The target was a segment of human Mucin-6 (MUC6), a gel-forming mucin that helps protect the stomach lining. Its site consisted mostly of loops, with a few strand and helix residues among them.

Target sequence: GHCSLEGGSFVTTFDARPYRFHGTCTYILLQSPQLPEDGALMAVYDKSGVSHSETSLVAVVYLSRQDKIVISQDEVVTNNGEAKWLPYKTRNITVFRQTSTHLQMATSFGLELVVQLRPIFQAYVTVGPQFRGQTRGLCGNFNGDTTDDFTTSMGIAEGTASLFVDSWRAGNCPAALERETDPCS

Starting minibinder, 89 residues in three helices: DTLREEAERLYDEARKLMEEAIRAFEAGNFEEAFRLAMEAGRLITEAIRLAAEAIKEGDTDPWTILLLRYALWLAEIVEEFIERVAEEL

Predicted starting complex, target first:
């Protein structure tokens, strides 16, 4: 399964459903029982231009009971707040520079993250087949059916991206519907 | 934070009970599987309440929100499992 986070806050789910949103929050990209220690992958978005409707990815976070690995657009990798030299390895996770412009987080539990640092900060999430039907978050539920990929954190399938994205906030930030944003930018 | 910590403890216990319930189901011990799943459901309901209360009282740690999301998902699994076990009784 492949999920992508590309410029202008565009997302393509594990079931290949594309959508765009405008938000300045931390969101849960992926949670799954397949991630050890109650892990989740999260995405941080912030303003990217002069308009409030222009938001972009600024960091990706892997959070579990043991680790809080942050890969940010300033090219610094931290774990639990401490900067780490690459390659950086824990028992189950290795973060390394794949190329001059890309970092990779490889894991023993079937999650792979590739982060493009330049020219635009973007992220590409790959999960193994054991994740099929066992994911929730902005990357969808990986069940082969795009009609319910907008399943909220309460388990309700929504027809609009904005309500779906709002339900996956992981911070105290305003809901997307409260912003005066241009949905067509 | 005692609310978040208690929610974590109850969630962990509910998860362990569900693992035991699933093993009992696979062994054909359907009455035991049902009993274990019902207890897991009680614990996870309380874990959800405590995590939600922590957030309501100002806990903005992303970990607390993630815990609530996992607890809600486990509650769905428990409910579905109870229905499935009941078909075997």
């Amino acid at each position: 399964g492949h999920c992508s986070l590309e410029g202008g806050s565009f997302v393509t789910t594990f079931d290949a459903r594309p959508y765009r949103f405008h938000g300045t929050c931390t969101y849960i990209l992926l949670q799954s029982p397949q991630l050890p220690e109650d892990g989740a992958l999260m995405a941080v978005y912030d303003k990217s231009g002069v308009s409030h409707s222009e938001t972009s990815l600024v960091a990706v976070v892997y959070l579990s009971r043991q680790d809080k690995i942050v890969i940010s657009q300033d090219e610094v990798v931290t774990n639990n707040g401490e900067a780490k030299w690459l390659p950086y390895k824990t028992r189950n996770i290795t973060v390394f520079r794949q190329t001059s412009t890309h970092l990779q987080m490889a894991t023993s539990f079937g999650l792979e993250l590739v982060v493009q640092l330049r020219p635009i900060f973007q992220a590409y999430v790959t999960v193994g087949p054991q994740f099929r039907g066992q994911t929730r978050g902005l990357c969808g539920n990986f069940n082969g059916d795009t009609t319910d990929d907008f399943t909220t954190s309460m388990g309700i399938a929504e027809g609009t991206a904005s309500l779906f994205v709002d339900s996956w906030r992981a911070g105290n930030c305003p809901a997307a519907l409260e912003r005066e944003t241009d949905p067509c930018s | 934070d005692t609310l978040r910590e208690e929610a974590e403890r109850l969630y962990d216990e509910a998860r362990k009970l569900m693992e035991e319930a699933i093993r009992a189901f696979e062994a054909g011990n359907f009455e035991e599987a049902f009993r274990l799943a019902m207890e897991a459901g009680r614990l996870i309901t309380e874990a959800i309440r405590l995590a939600a209360e922590a957030i309501k009282e100002g806990d903005t740690d992303p970990w607390t929100i993630l815990l609530l999301r996992y607890a809600l998902w486990l509650a769905e699994i428990v409910e579905e499992f109870i229905e499935r076990v009941a078909e075997e009784l």

All structures and binding outcomes here came from prediction, and none was measured. The starting binder could not be placed reliably on the target. Each set of swaps was made on the best design so far, called the working design, and compared with it.

The swap L72Q was predicted to improve binding greatly. The binder now adopted a defined pose, with Gln72 on helix 3 just grazing the target's Ser153 and Met154. A polar amide may have suited this edge of the interface better than leucine, though such faint contact hardly explained so large a gain. This became the working design.

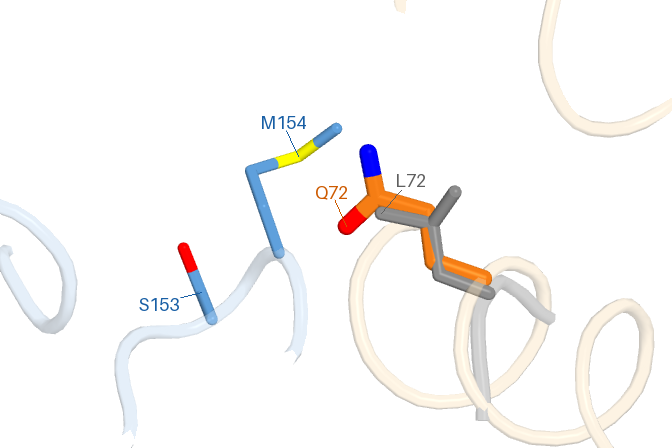
L72Q beside the target's Ser153 and Met154, with the old side chain gray, the new one orange and target residues blue. Throughout, dashed lines are the polar contacts of just the one model drawn; the text counts only contacts that most of the models share.

The E57K/Q72E design was predicted to bind more weakly. Binder position 57, on helix 2, had no lasting target contact with either charge. Glu72 still brushed the target's Ser153 but no longer Met154, while the binder's Thr60 settled against target Asn172. Either swap could have caused the decline.

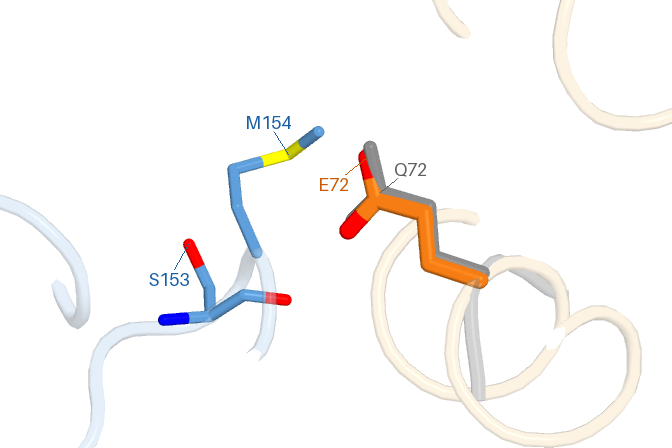
Q72E near the target's Ser153 and Met154.

Q72E/E76Q was disfavored by the calculation. Glu76 on binder helix 3 had formed a salt bridge with the target's Arg136, whereas uncharged Gln76 offered only a hydrogen bond. Position 72 kept its light contacts, so the lost charge pairing was a plausible cause, although it was not tested alone.

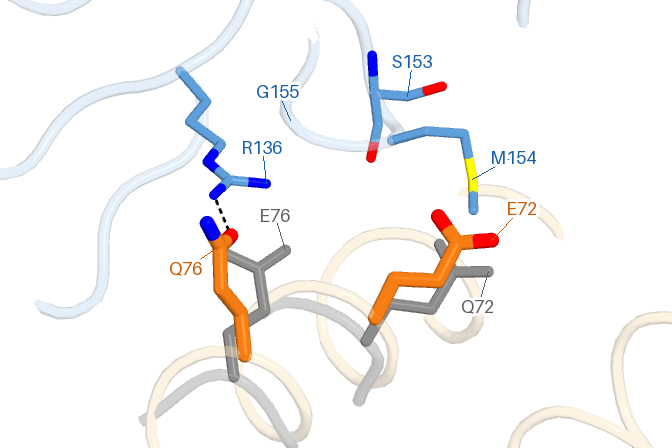
Q72E/E76Q with the target's Arg136, Ser153, Met154 and Gly155.

Y70W/Q72E was predicted to be neutral. Tyr70 on binder helix 3 had rested against the target's Gln31, Ser32 and Asp38, hydrogen bonding to the backbone of Ser32 and Gly39. Tryptophan kept that packing, reached target Pro33 and bonded to the Asp38 backbone instead, while the binder's Leu66 gained contact with target Gln31 and Leu63. This loop apparently accommodated either aromatic side chain.

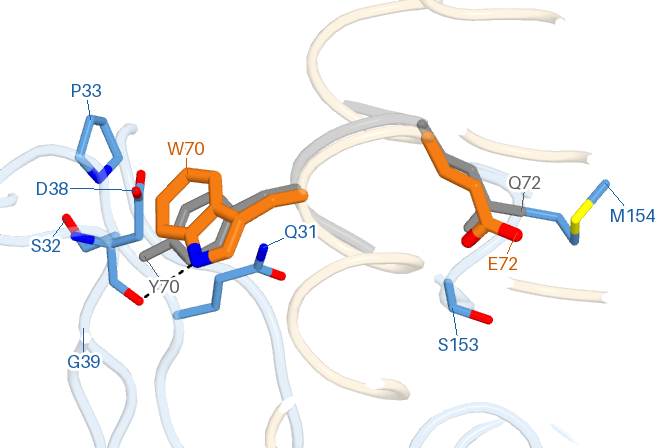
Y70W/Q72E with the target's Gln31, Ser32, Pro33, Asp38, Gly39, Ser153 and Met154.

E8Q/Q72E left predicted binding about the same. Glu8 on binder helix 1 had packed against the target's Arg65 in a salt bridge, but Gln8 scarcely reached it. The binder's Trp63 also exchanged contact with target Asp38 for Ser64. The bridge seemed dispensable, perhaps because the binder had another acid, Asp12, one turn away.

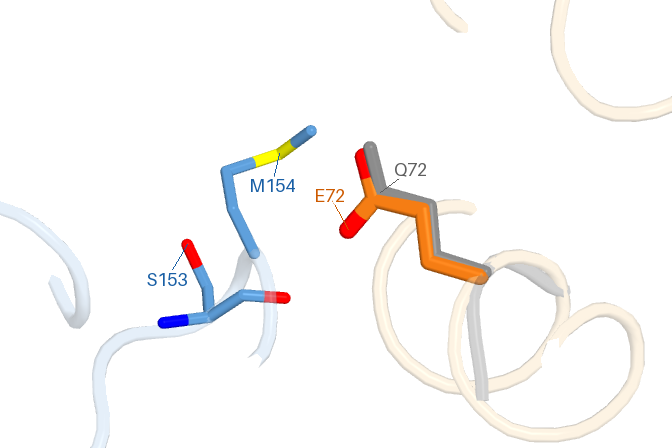
Q72E alongside Ser153 and Met154 of the target.

T64A/Q72E was predicted to impair binding severely. Neither threonine nor alanine at position 64, early in binder helix 3, held a steady target contact. Nearby, the binder's Pro62 lost its packing against target Met42, while its Leu66 picked up target Leu63. Because Q72E had also appeared in neutral designs, suspicion fell on T64A, which may have changed how the helix was seated. The working design still carried only L72Q.

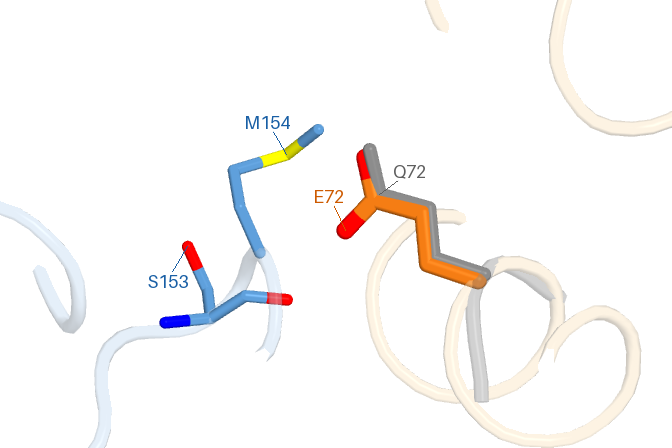
Q72E and the neighboring target residues Ser153 and Met154.

The T60D/I65Y design was predicted to bind more tightly. Ile65 on binder helix 3 had lain against the target's Ala170 and Gly171. Tyrosine extended that packing to Arg169 and hydrogen bonded to the Gly171 backbone, a natural fit for a ring tipped with a hydroxyl. Asp60, in the preceding binder loop, only skimmed the target, much as threonine had. Tyr65 therefore looked the likelier contributor, but the swaps were not separated, and both were carried forward.

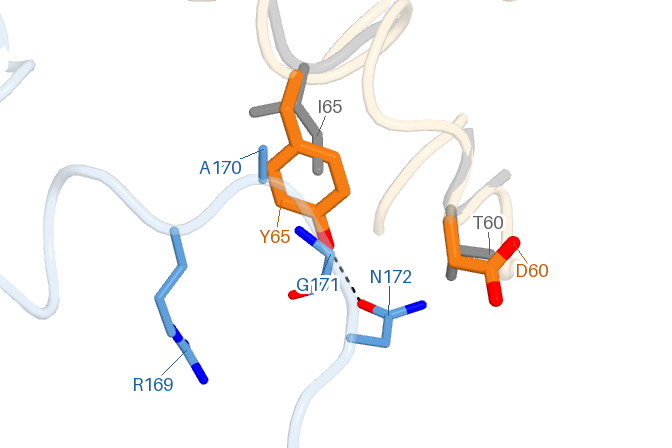
T60D/I65Y with the target's Arg169, Ala170, Gly171 and Asn172.

D60T/Y65I/Q72D was predicted to be strongly deleterious. The restored Ile65 packed only against the target's Ala170, without the backbone hydrogen bond, and Thr60 leaned on target Asn172. The loss exceeded the preceding gain, suggesting that the binder's short, charged Asp72 added a cost, even though it still grazed target Ser153 and Met154.

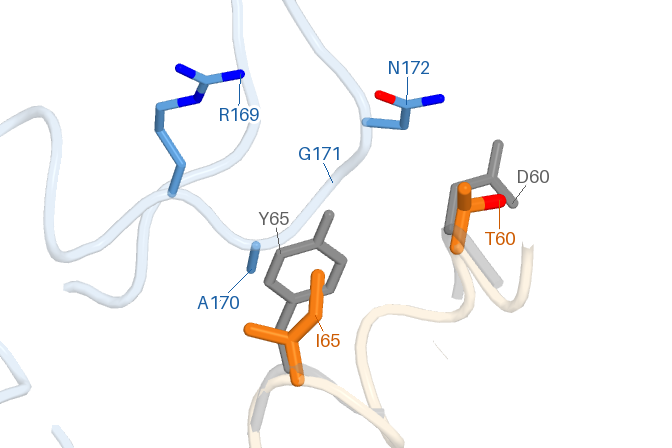
D60T/Y65I beside the target loop from Arg169 to Asn172.

L50R was neither favored nor disfavored by the calculation. Position 50 on binder helix 2 made no persistent contact with the target as leucine or arginine, which probably explained why the new charge mattered little.

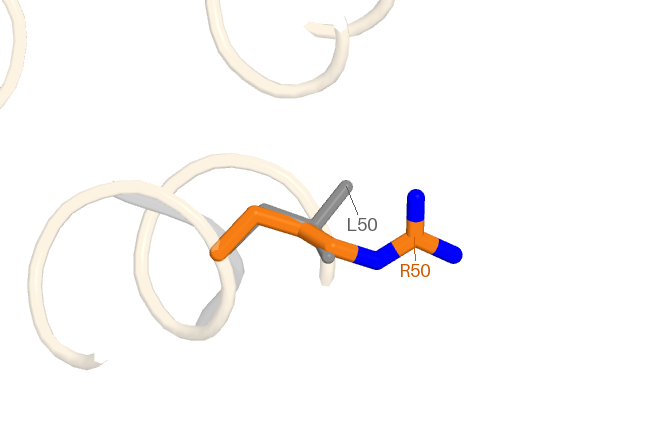
L50R, with no target residue close enough to be drawn.

L50R/L74F was predicted to be neutral as well. Neither position engaged the target before or after, and the larger ring at position 74 of binder helix 3 appeared tolerated. The binder's Tyr65 lost its hydrogen bond to target Gly171, while its Arg15 no longer sat near the like-charged target Arg65, changes that may have offset each other. Neither swap was kept.

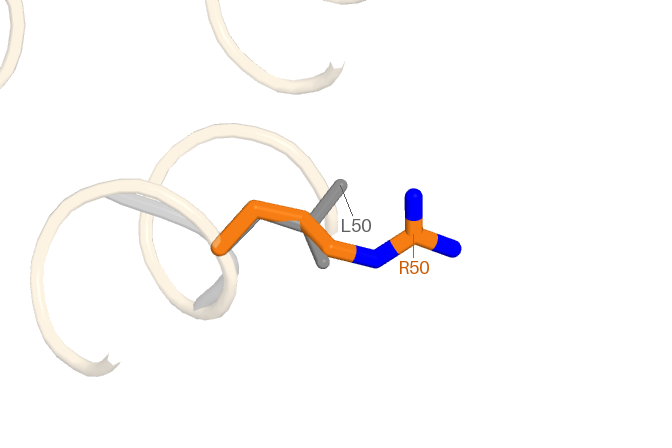
L50R on the binder, with no target residue within drawing range.

The Y70M/W73L design was predicted to bind far more weakly. Trp73 on binder helix 3 had spanned two target stretches, Gln31 to Pro33 and Gln134 to Arg136, but leucine reached only Arg136. Met70 lay against target Asp38 alone, without tyrosine's backbone hydrogen bonds. Among other shifts, the binder's Arg69 lost its packing on target Trp168. The two rings probably supplied a broad surface that aliphatic side chains could not replace, though their separate shares remained unknown.

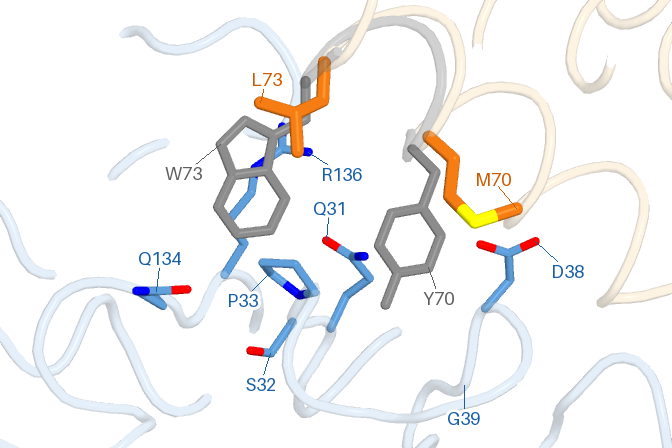
Y70M/W73L with the target's Gln31, Ser32, Pro33, Asp38, Gly39, Gln134 and Arg136.

I22E/L50E/A52Y made little difference to predicted binding and was not adopted. Binder positions 22, on helix 1, and 50 stayed out of steady contact, and Tyr52 on helix 2 only just reached the target's Met154. The binder's Tyr11 lost its hydrogen bond to target Asp38 at no evident cost.

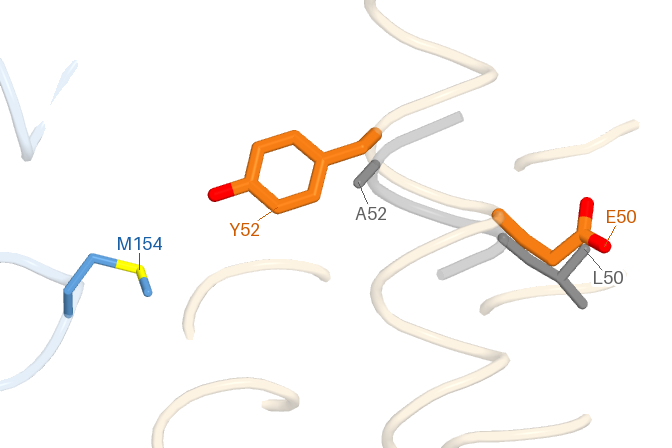
L50E/A52Y with the target's Met154.

Y11F/M38K/A86E was predicted to be beneficial and became the working design. On binder helix 1, Phe11 lacked the hydroxyl that had bonded to target Asp38, and only brushed that residue and Arg65. Binder positions 38, on helix 2, and 86, on helix 3, had no lasting target contact before or after becoming charged. The contacts did not explain the gain, and no single swap could be credited.

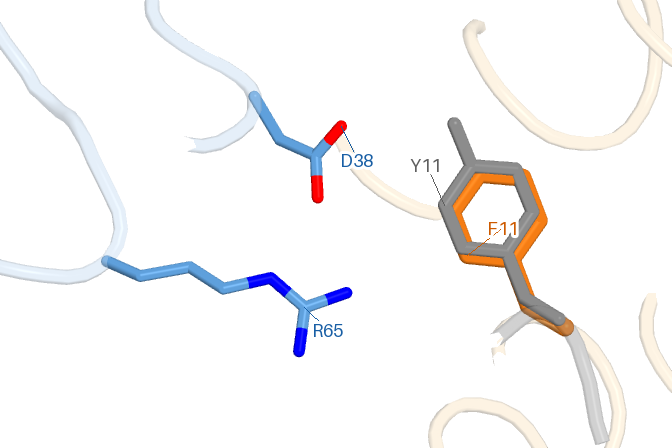
Y11F near the target's Asp38 and Arg65.

R15L was strongly disfavored by the calculation. Arg15 on binder helix 1 had formed a salt bridge with target Asp38, despite lying near target Arg65. With leucine there, the binder could no longer be placed reliably, suggesting that this charge pair helped anchor it.

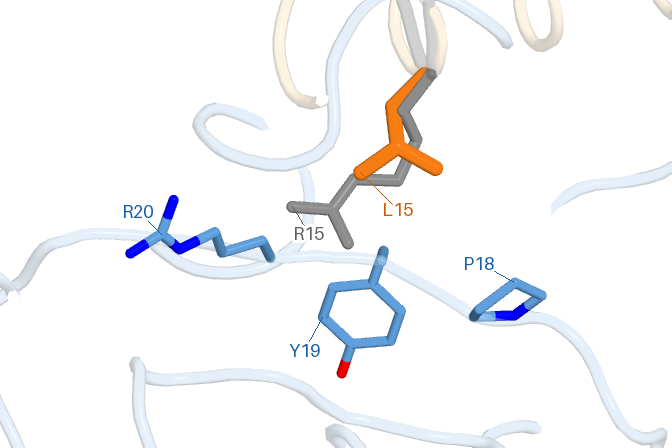
R15L, with the old binder laid onto the new pose and the target's Pro18, Tyr19 and Arg20 drawn.

The best design overall carried Y11F/M38K/T60D/I65Y/L72Q/A86E. It had a confidently modelled interface and was predicted to bind far more tightly than the starting binder.

Final sequence: DTLREEAERLFDEARKLMEEAIRAFEAGNFEEAFRLAKEAGRLITEAIRLAAEAIKEGDDDPWTYLLLRYAQWLAEIVEEFIERVEEEL

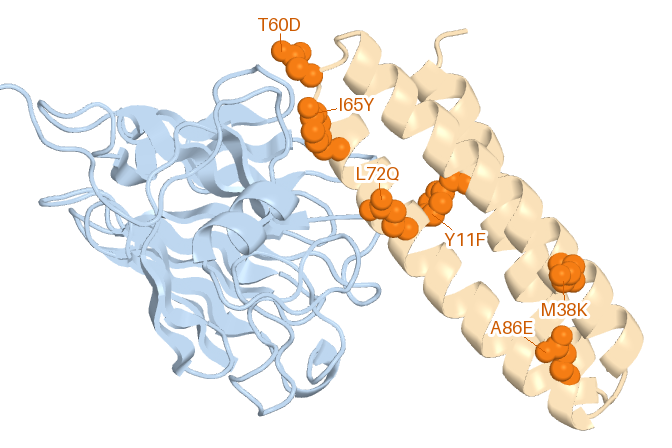
The final complex, with the target pale blue, the binder pale orange and side chains that differ from the start as orange spheres.

The predictions favored an interface carried by binder helix 3: tyrosine at 65, alongside Asp60, for the target's Arg169 to Asn172 loop, tyrosine or tryptophan at 70, tryptophan at 73, glutamine at 72 and an acid at 76 for target Arg136. The binder's Pro62, Trp63, Leu66 and Arg69 added packing but were never varied. On helix 1, the favored arrangement paired Arg15 with target Asp38, and Glu8 and Asp12 with target Arg65, although Glu8 seemed replaceable. The calculations argued against leucine at binder positions 15 or 72, against losing both rings at 70 and 73 and, less certainly, against aspartate at 72 or alanine at 64.